The target is a DUF1918 domain-containing protein from Micrococcaceae, possibly just one domain of it: MEAQRVSTGQLRIGDHIEAWHRGKLFHRGRVTDVVPALELFWILDARTGTRKLLDPEALEIRHVEDPAQPLNRLSPA

The starting binder is a 124-residue nanobody, numbered sequentially along its chain: QVQLVESGGGLVQPGGSLRLSCAASGFTLSNYIVAWFRQAPGKEREGVSWLSSKTDATTYVDSVKDRFTISRHNANNTVYLQMNMLKPEDTAIYYCAASKSARRLVTGIPADYWGQGTQVTVSS

This is the structural model for those sequences.
Amino acid sequence: MEAQRVSTGQLRIGDHIEAWHRGKLFHRGRVTDVVPALELFWILDARTGTRKLLDPEALEIRHVEDPAQPLNRLSPA
Amino acid sequence: QVQLVESGGGLVQPGGSLRLSCAASGFTLSNYIVAWFRQAPGKEREGVSWLSSKTDATTYVDSVKDRFTISRHNANNTVYLQMNMLKPEDTAIYYCAASKSARRLVTGIPADYWGQGTQVTVSS
């Protein structure tokens, strides 16, 4: 068992992630873009409401469940 | 001496254009990832565009996407930021920065090289 580490190839738009470094949470948000040529990706930071550009080599990226998504049976049709 | 120097700022009306230059001396800029940052009055400094050292791949914050274009011109050791359709909210001091590490240009840690900044003012 080991901490999950992801590359830009393992990130998809819409993923909910946390970025950690040395046991400290630095960012949390949803992936909005991936820039493979720079090995970087964008999130919409949940705390600030702004996009942050992150380096998955510098931070430990963890996929997380959307905490506001229980089961959503659905939206009204 | 080793330095980055920005130029091309000024006063422009909304909807106008400016082209900023980031010229390197004392080192070869094409070996570096280059980014433009800006700091508006009363706001935190923010990165606006990034250019890869290898493939010229680029990325931009949403507020400038489709209006700003970063490009590299190796023959004169310069990176440009073409700014079109300027808005009052683009008013800021613009800085270029270069690093061999993308991390330093995305985390706000001081880059290997920073310019002194050039003022852009968008006002009627």

The site centers on the target's hydrophobic V35, L38, L40, W42 and L53, with the basic R51 and the acidic E39, D55 and E57 nearby. From the binder's CDR2, W50 lies against W42 and L53, S52 against L38, and T59 against V35 and W42, hydrogen bonding to the latter. From CDR3, A102 meets L40, R103 meets A58, and V106 meets L40 and L53. In the framework, V61 rests on W42 and D62 forms a salt bridge with R51.

Every structure and outcome here is computed by a model, and no binding has been measured. Mutations are all in the binder, and each variant is compared with the parent sequence, meaning the best design so far.

Would T55D with T59N be a gain or a loss for predicted binding? A loss, and the model no longer places the binder with confidence. In CDR2, T55 only grazes the target's A37, while T59 both packs and hydrogen bonds. Asparagine is polar too, but lacks the threonine methyl that may suit the target's V35 and W42.

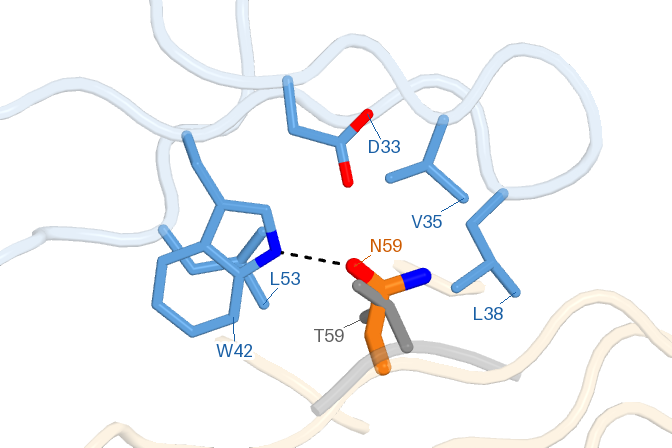
T59N among the target's V35, L38, W42 and L53, with the old side chain gray, the new one orange and target residues blue. Dashes in these pictures mark polar contacts in a single prediction; the text counts only contacts that most of the models share.

Is I33N with A102P harmful or helpful? Neither, apparently: predicted binding is about the same, and the parent stays. In CDR1, position 33 goes from no steady contact to brushing the target's L38, and the proline at 102 leans on L38 instead of L40. The binder's R103 trades its contact with A58 for a salt bridge to D55, so the changes may roughly cancel.

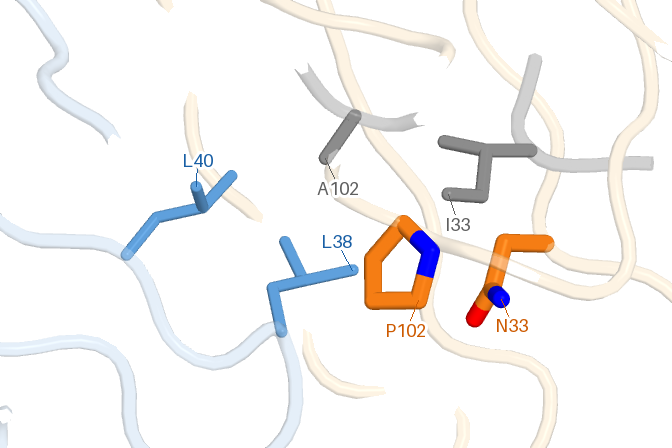
A102P and I33N near the target's L38 and L40.

Does S52R with A57H reduce the binder's predicted hold on the target? Yes, the hold weakens and the pose becomes uncertain. The parent's S52 rests on the target's L38, and its A57 skims A37 and L38. Large polar side chains probably fit poorly against this short, nonpolar stretch of helix.

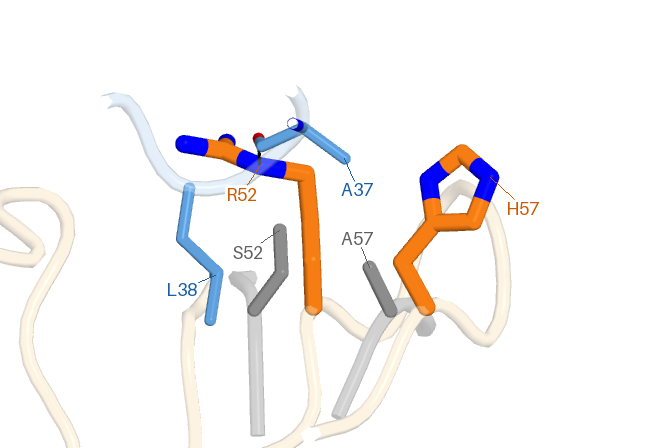
S52R and A57H beside the target's A37 and L38.

Does I33A with T58S compromise predicted binding relative to the parent? No, it's an improvement, and both mutations carry forward. Neither new residue touches the target steadily, and position 58 gives up a faint contact with V35. Elsewhere, the binder's T59 loses V35, while R103 leaves A58 for E39 and E57, forming a salt bridge with E39. Trimming the side chains may let the loops settle differently, though the contacts don't show how.

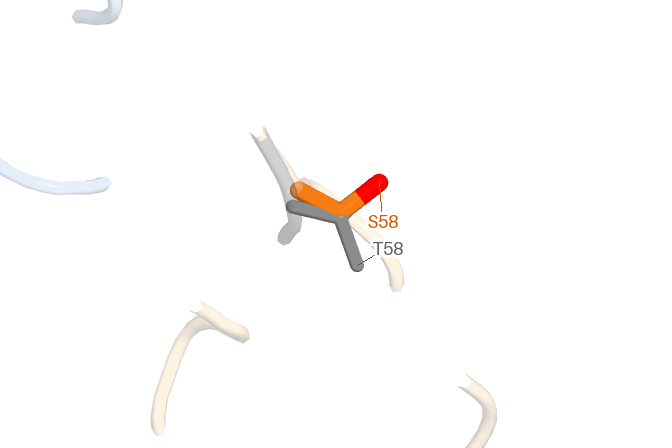
T58S, with no target residue close enough to draw.

What happens to predicted binding in the S52T, V106I variant? It likely drops sharply, with no reliable pose left. In the parent, S52 now just skims the target's A37 and L38, and V106 sits on L40 and L53. Each mutation adds only one carbon, so at least one of these spots seems sensitive to shape.

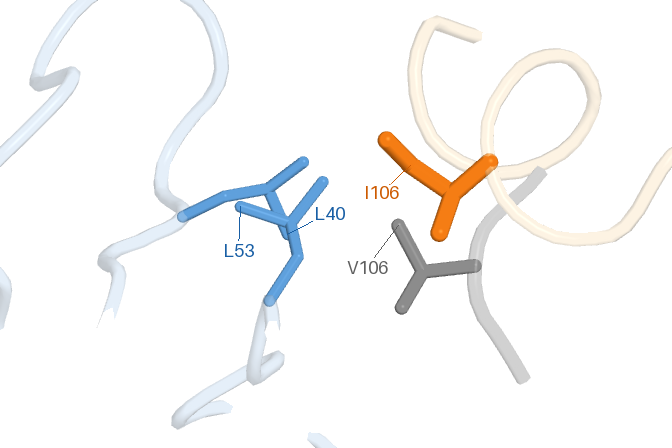
V106I beside the target's L40 and L53.

Does S52L with R103T raise, lower or preserve predicted binding? It lowers it greatly, and the model cannot settle on a pose. The parent's R103 forms salt bridges with the target's E39, D55 and E57, which a short, neutral threonine cannot replace. Leucine at 52 may also crowd A37 and L38.

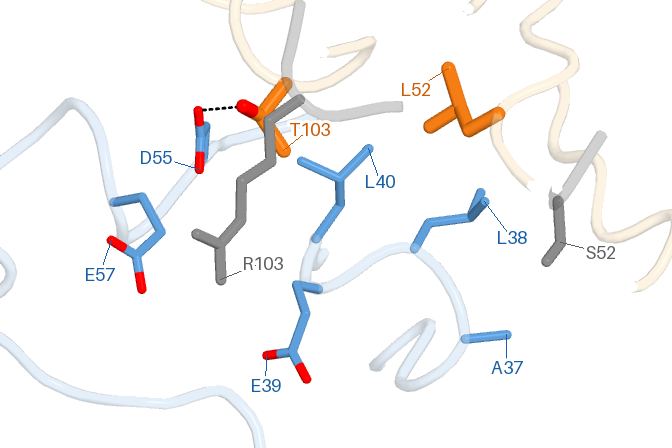
R103T and S52L with the target's A37, L38, E39, D55 and E57.

Would L51F with T59I be a gain or a loss in the prediction? A large loss, with no dependable pose. In CDR2, L51 hardly reaches the target's L38, whereas T59 packs against L38 and W42. Isoleucine keeps threonine's branched shape but cannot make its side-chain hydrogen bond to W42. As with asparagine earlier, only part of threonine's chemistry survives, although the bulkier F51 could also be responsible.

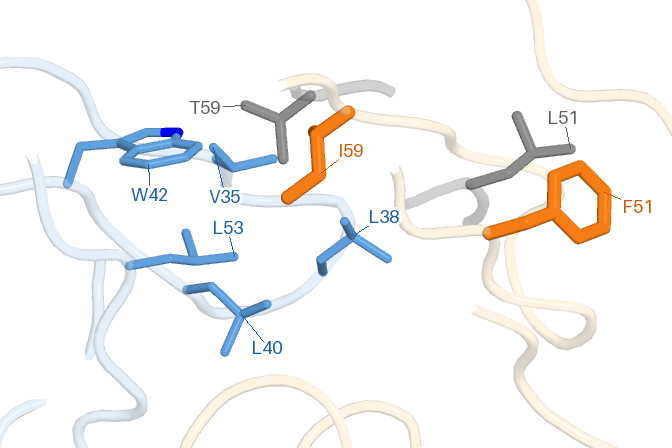
T59I and L51F near the target's V35, L38, L40 and W42.

Is W50Y with T59M harmful or helpful to modelled binding? Very harmful, apparently, and the binder's placement becomes unclear. Both parent residues touch the target's W42. Tyrosine offers W42 and L53 a smaller ring than tryptophan does, and methionine lacks the hydroxyl of T59, so this patch may be undermined from both sides.

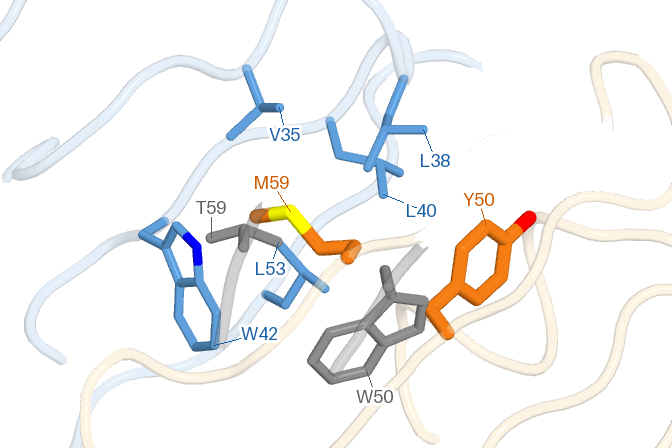
T59M and W50Y around the target's L38, W42 and L53.

Does V106L with P110G loosen the predicted hold? No, it becomes firmer, and this variant becomes the parent sequence. Valine at 106 touches the target's L40 and L53, while the longer leucine reaches L53 and L54. The binder's S52 also settles against A37 and L38. Position 110 in CDR3 makes no steady contact either way, but glycine may free the loop, so the credit belongs to the pair.

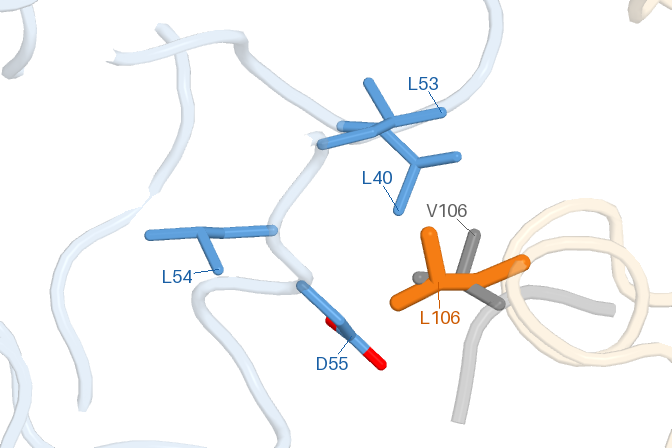
V106L with the target's L40, L53, L54 and D55.

Does A102G with R103D compromise predicted binding? Yes, severely. Glycine keeps only a trace of alanine's contact with the target's L38. Aspartate puts a negative charge close to E39 and D55, exactly where arginine makes salt bridges, so repulsion is the likeliest explanation.

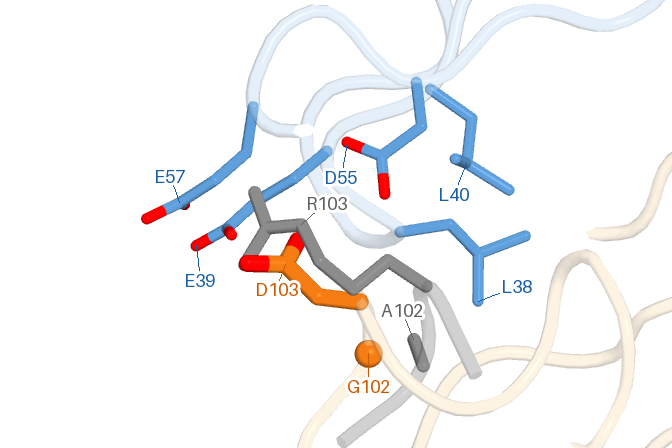
R103D and A102G facing the target's L38, E39, D55 and E57.

What happens to modelled binding with S52V and L106R? It likely falls a long way, and no convincing pose emerges. Valine adds branched bulk where S52 already meets the target's A37 and L38. Arginine brings a charge to where L106 lies on L53 and L54, probably a poor match even with D55 nearby.

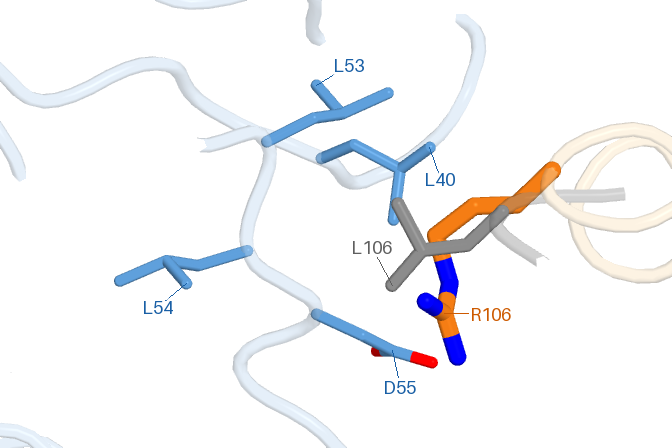
L106R beside the target's L40, L53, L54 and D55.

Does A102F with R103K raise, lower or preserve predicted binding? It lowers it steeply, leaving the pose unresolved. Phenylalanine needs much more room than the alanine that rests on the target's L38. Lysine keeps the positive charge facing E39, D55 and E57, so retaining that charge is not enough to protect this variant.

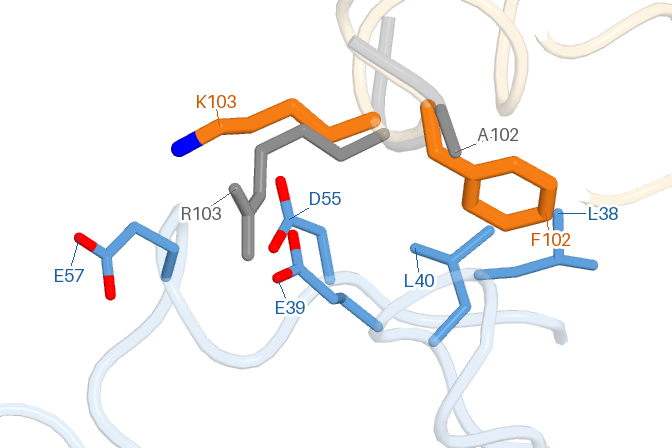
R103K and A102F laid onto the parent's pose, with the target's L38, E39, L40, D55 and E57.

Would W50F with A102W be a gain or a loss for computed binding? A loss. F50 still lies on the target's W42 and L53, and W102 reaches L40 as well as L38, but the pose shifts. The binder's A57, T59 and V61 pick up contacts, while S52 loses A37 and L38, and R103 no longer packs against E39. The big ring at 102 may be nudging the binder out of a better fit.

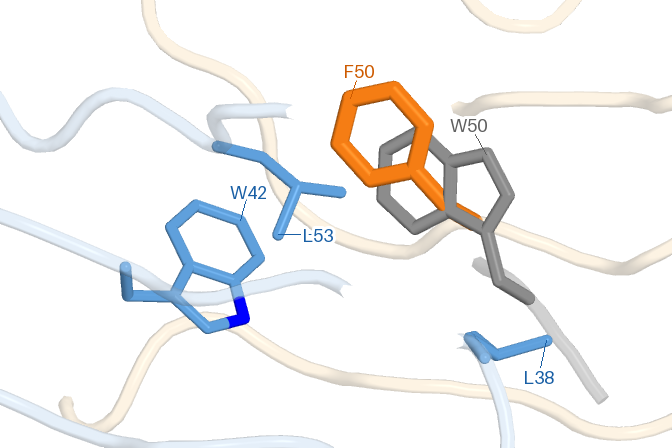
W50F against the target's L38, W42 and L53.

Is R103K with L106V harmful or helpful in the model? Harmful, apparently. Lysine keeps the salt bridges to the target's E39 and D55, and even adds a hydrogen bond to the E39 backbone. Valine retreats from L53 and L54 to L40. The lost packing is a plausible cause, though lysine may also serve the acidic cluster less well than arginine's broad, flat tip.

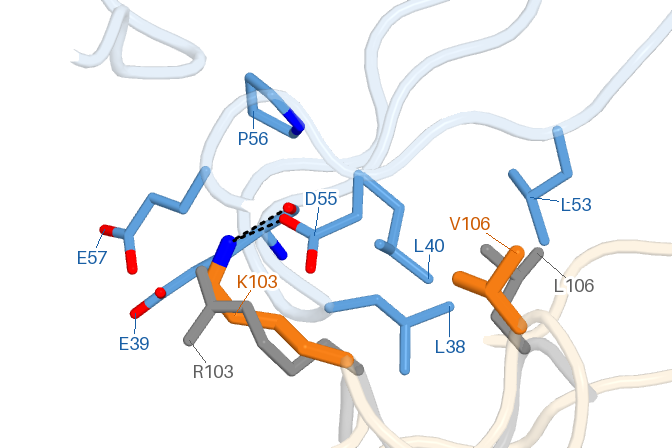
R103K and L106V with the target's E39, L40, L53, D55 and E57.

Does W50A with L106E reduce the predicted hold? Yes, drastically, and the model finds no trustworthy pose. Alanine removes the ring that covers the target's W42 and L53. Glutamate replaces the leucine on L53 and L54 with a negative charge near D55. Both mutations strip hydrophobic cover from L53.

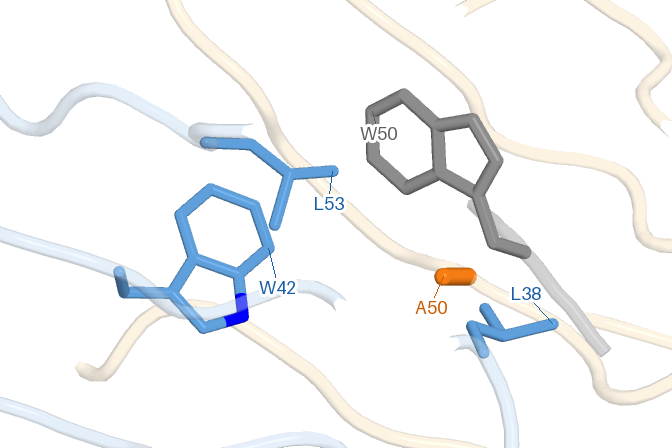
W50A beside the target's L38, W42 and L53.

Does S52L with L106M compromise modelled binding? Yes, heavily, and the pose is again in doubt. Methionine is a fairly mild substitute for the leucine on the target's L53 and L54. That casts suspicion on L52 beside A37 and L38, since every variant enlarging this position has lost its pose, though always alongside another mutation.

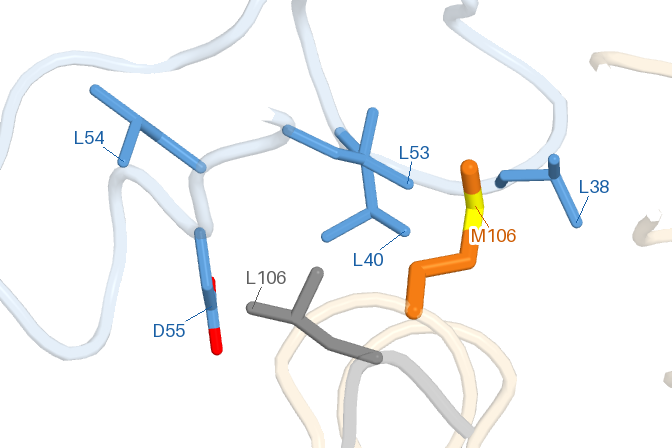
L106M laid onto the parent's pose, with the target's L40, L53, L54 and D55.

What happens to predicted binding in the L51V, L106F variant? It likely goes down a great deal. Position 51 still only brushes the target's L38, while F106 trades L54 for L40 and D55 and keeps L53. Meanwhile, the binder's W50 and T59 both stop packing against W42. The larger ring may be levering CDR2 away, although V51 could also alter that loop.

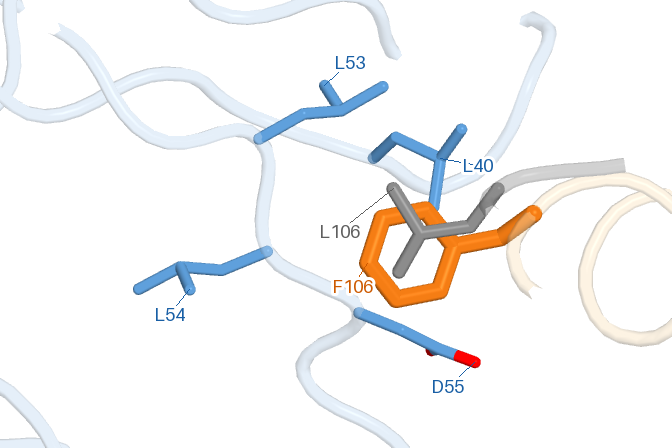
L106F among the target's L40, L53, L54 and D55.

Does S52A with A102G raise, lower or preserve predicted binding? It raises it, and both mutations are kept. A52 sits on the target's A37 and L38 as serine does, but without a hydroxyl facing that nonpolar surface. G102 only grazes L38 and L40, yet the binder's R103 gains a backbone-to-backbone hydrogen bond with L38, and L106 adds contact with L40. Smaller residues may let CDR3 draw closer. The result also suggests that R103D was the main problem in the earlier variant containing G102.

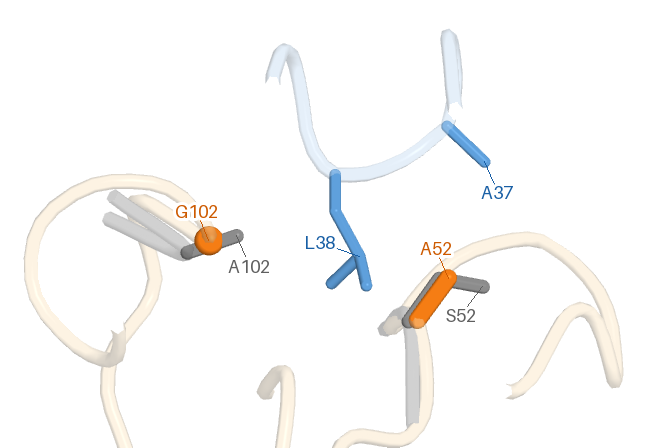
S52A and A102G beside the target's A37 and L38.

That variant is the best overall, carrying I33A, S52A, T58S, A102G, V106L and P110G: QVQLVESGGGLVQPGGSLRLSCAASGFTLSNYAVAWFRQAPGKEREGVSWLASKTDASTYVDSVKDRFTISRHNANNTVYLQMNMLKPEDTAIYYCAASKSGRRLLTGIGADYWGQGTQVTVSS

Its predicted binding is far better than the starting design's, though the modelled interface is only moderately confident.

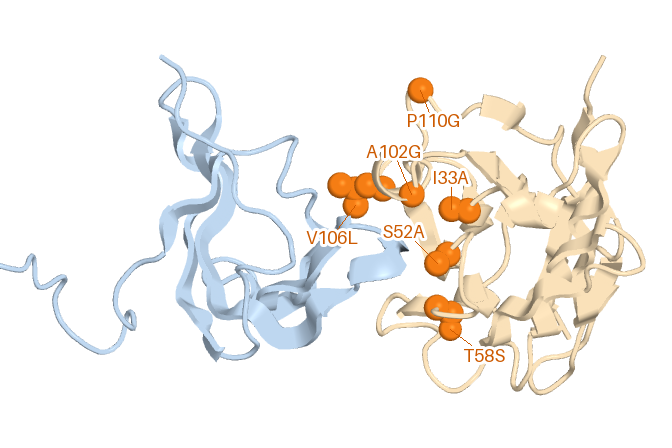
The whole final complex, with the target pale blue, the binder pale orange and the side chains that differ from the start as orange spheres.

So what does this target want from a binder? Since mutations came in pairs, the lessons for single positions are inferences. The predictions favor tryptophan at 50 over the target's W42 and L53, and threonine at 59, packing on V35 and W42 and hydrogen bonding to W42. They favor a medium-sized aliphatic residue at 106, with leucine covering the target's L40, L53 and L54. Complementary charges complete the interface: the binder's R103 faces E39, D55 and E57, and its D62, never varied, pairs with R51.

Near the target's A37 and L38, the predictions favor very small residues, with alanine at 52 and glycine at 102. They disfavor anything larger than serine at 52, aromatic rings at 102 or 106, charge at 106, and replacing W50, T59 or R103, above all with an acid facing the target's acidic cluster.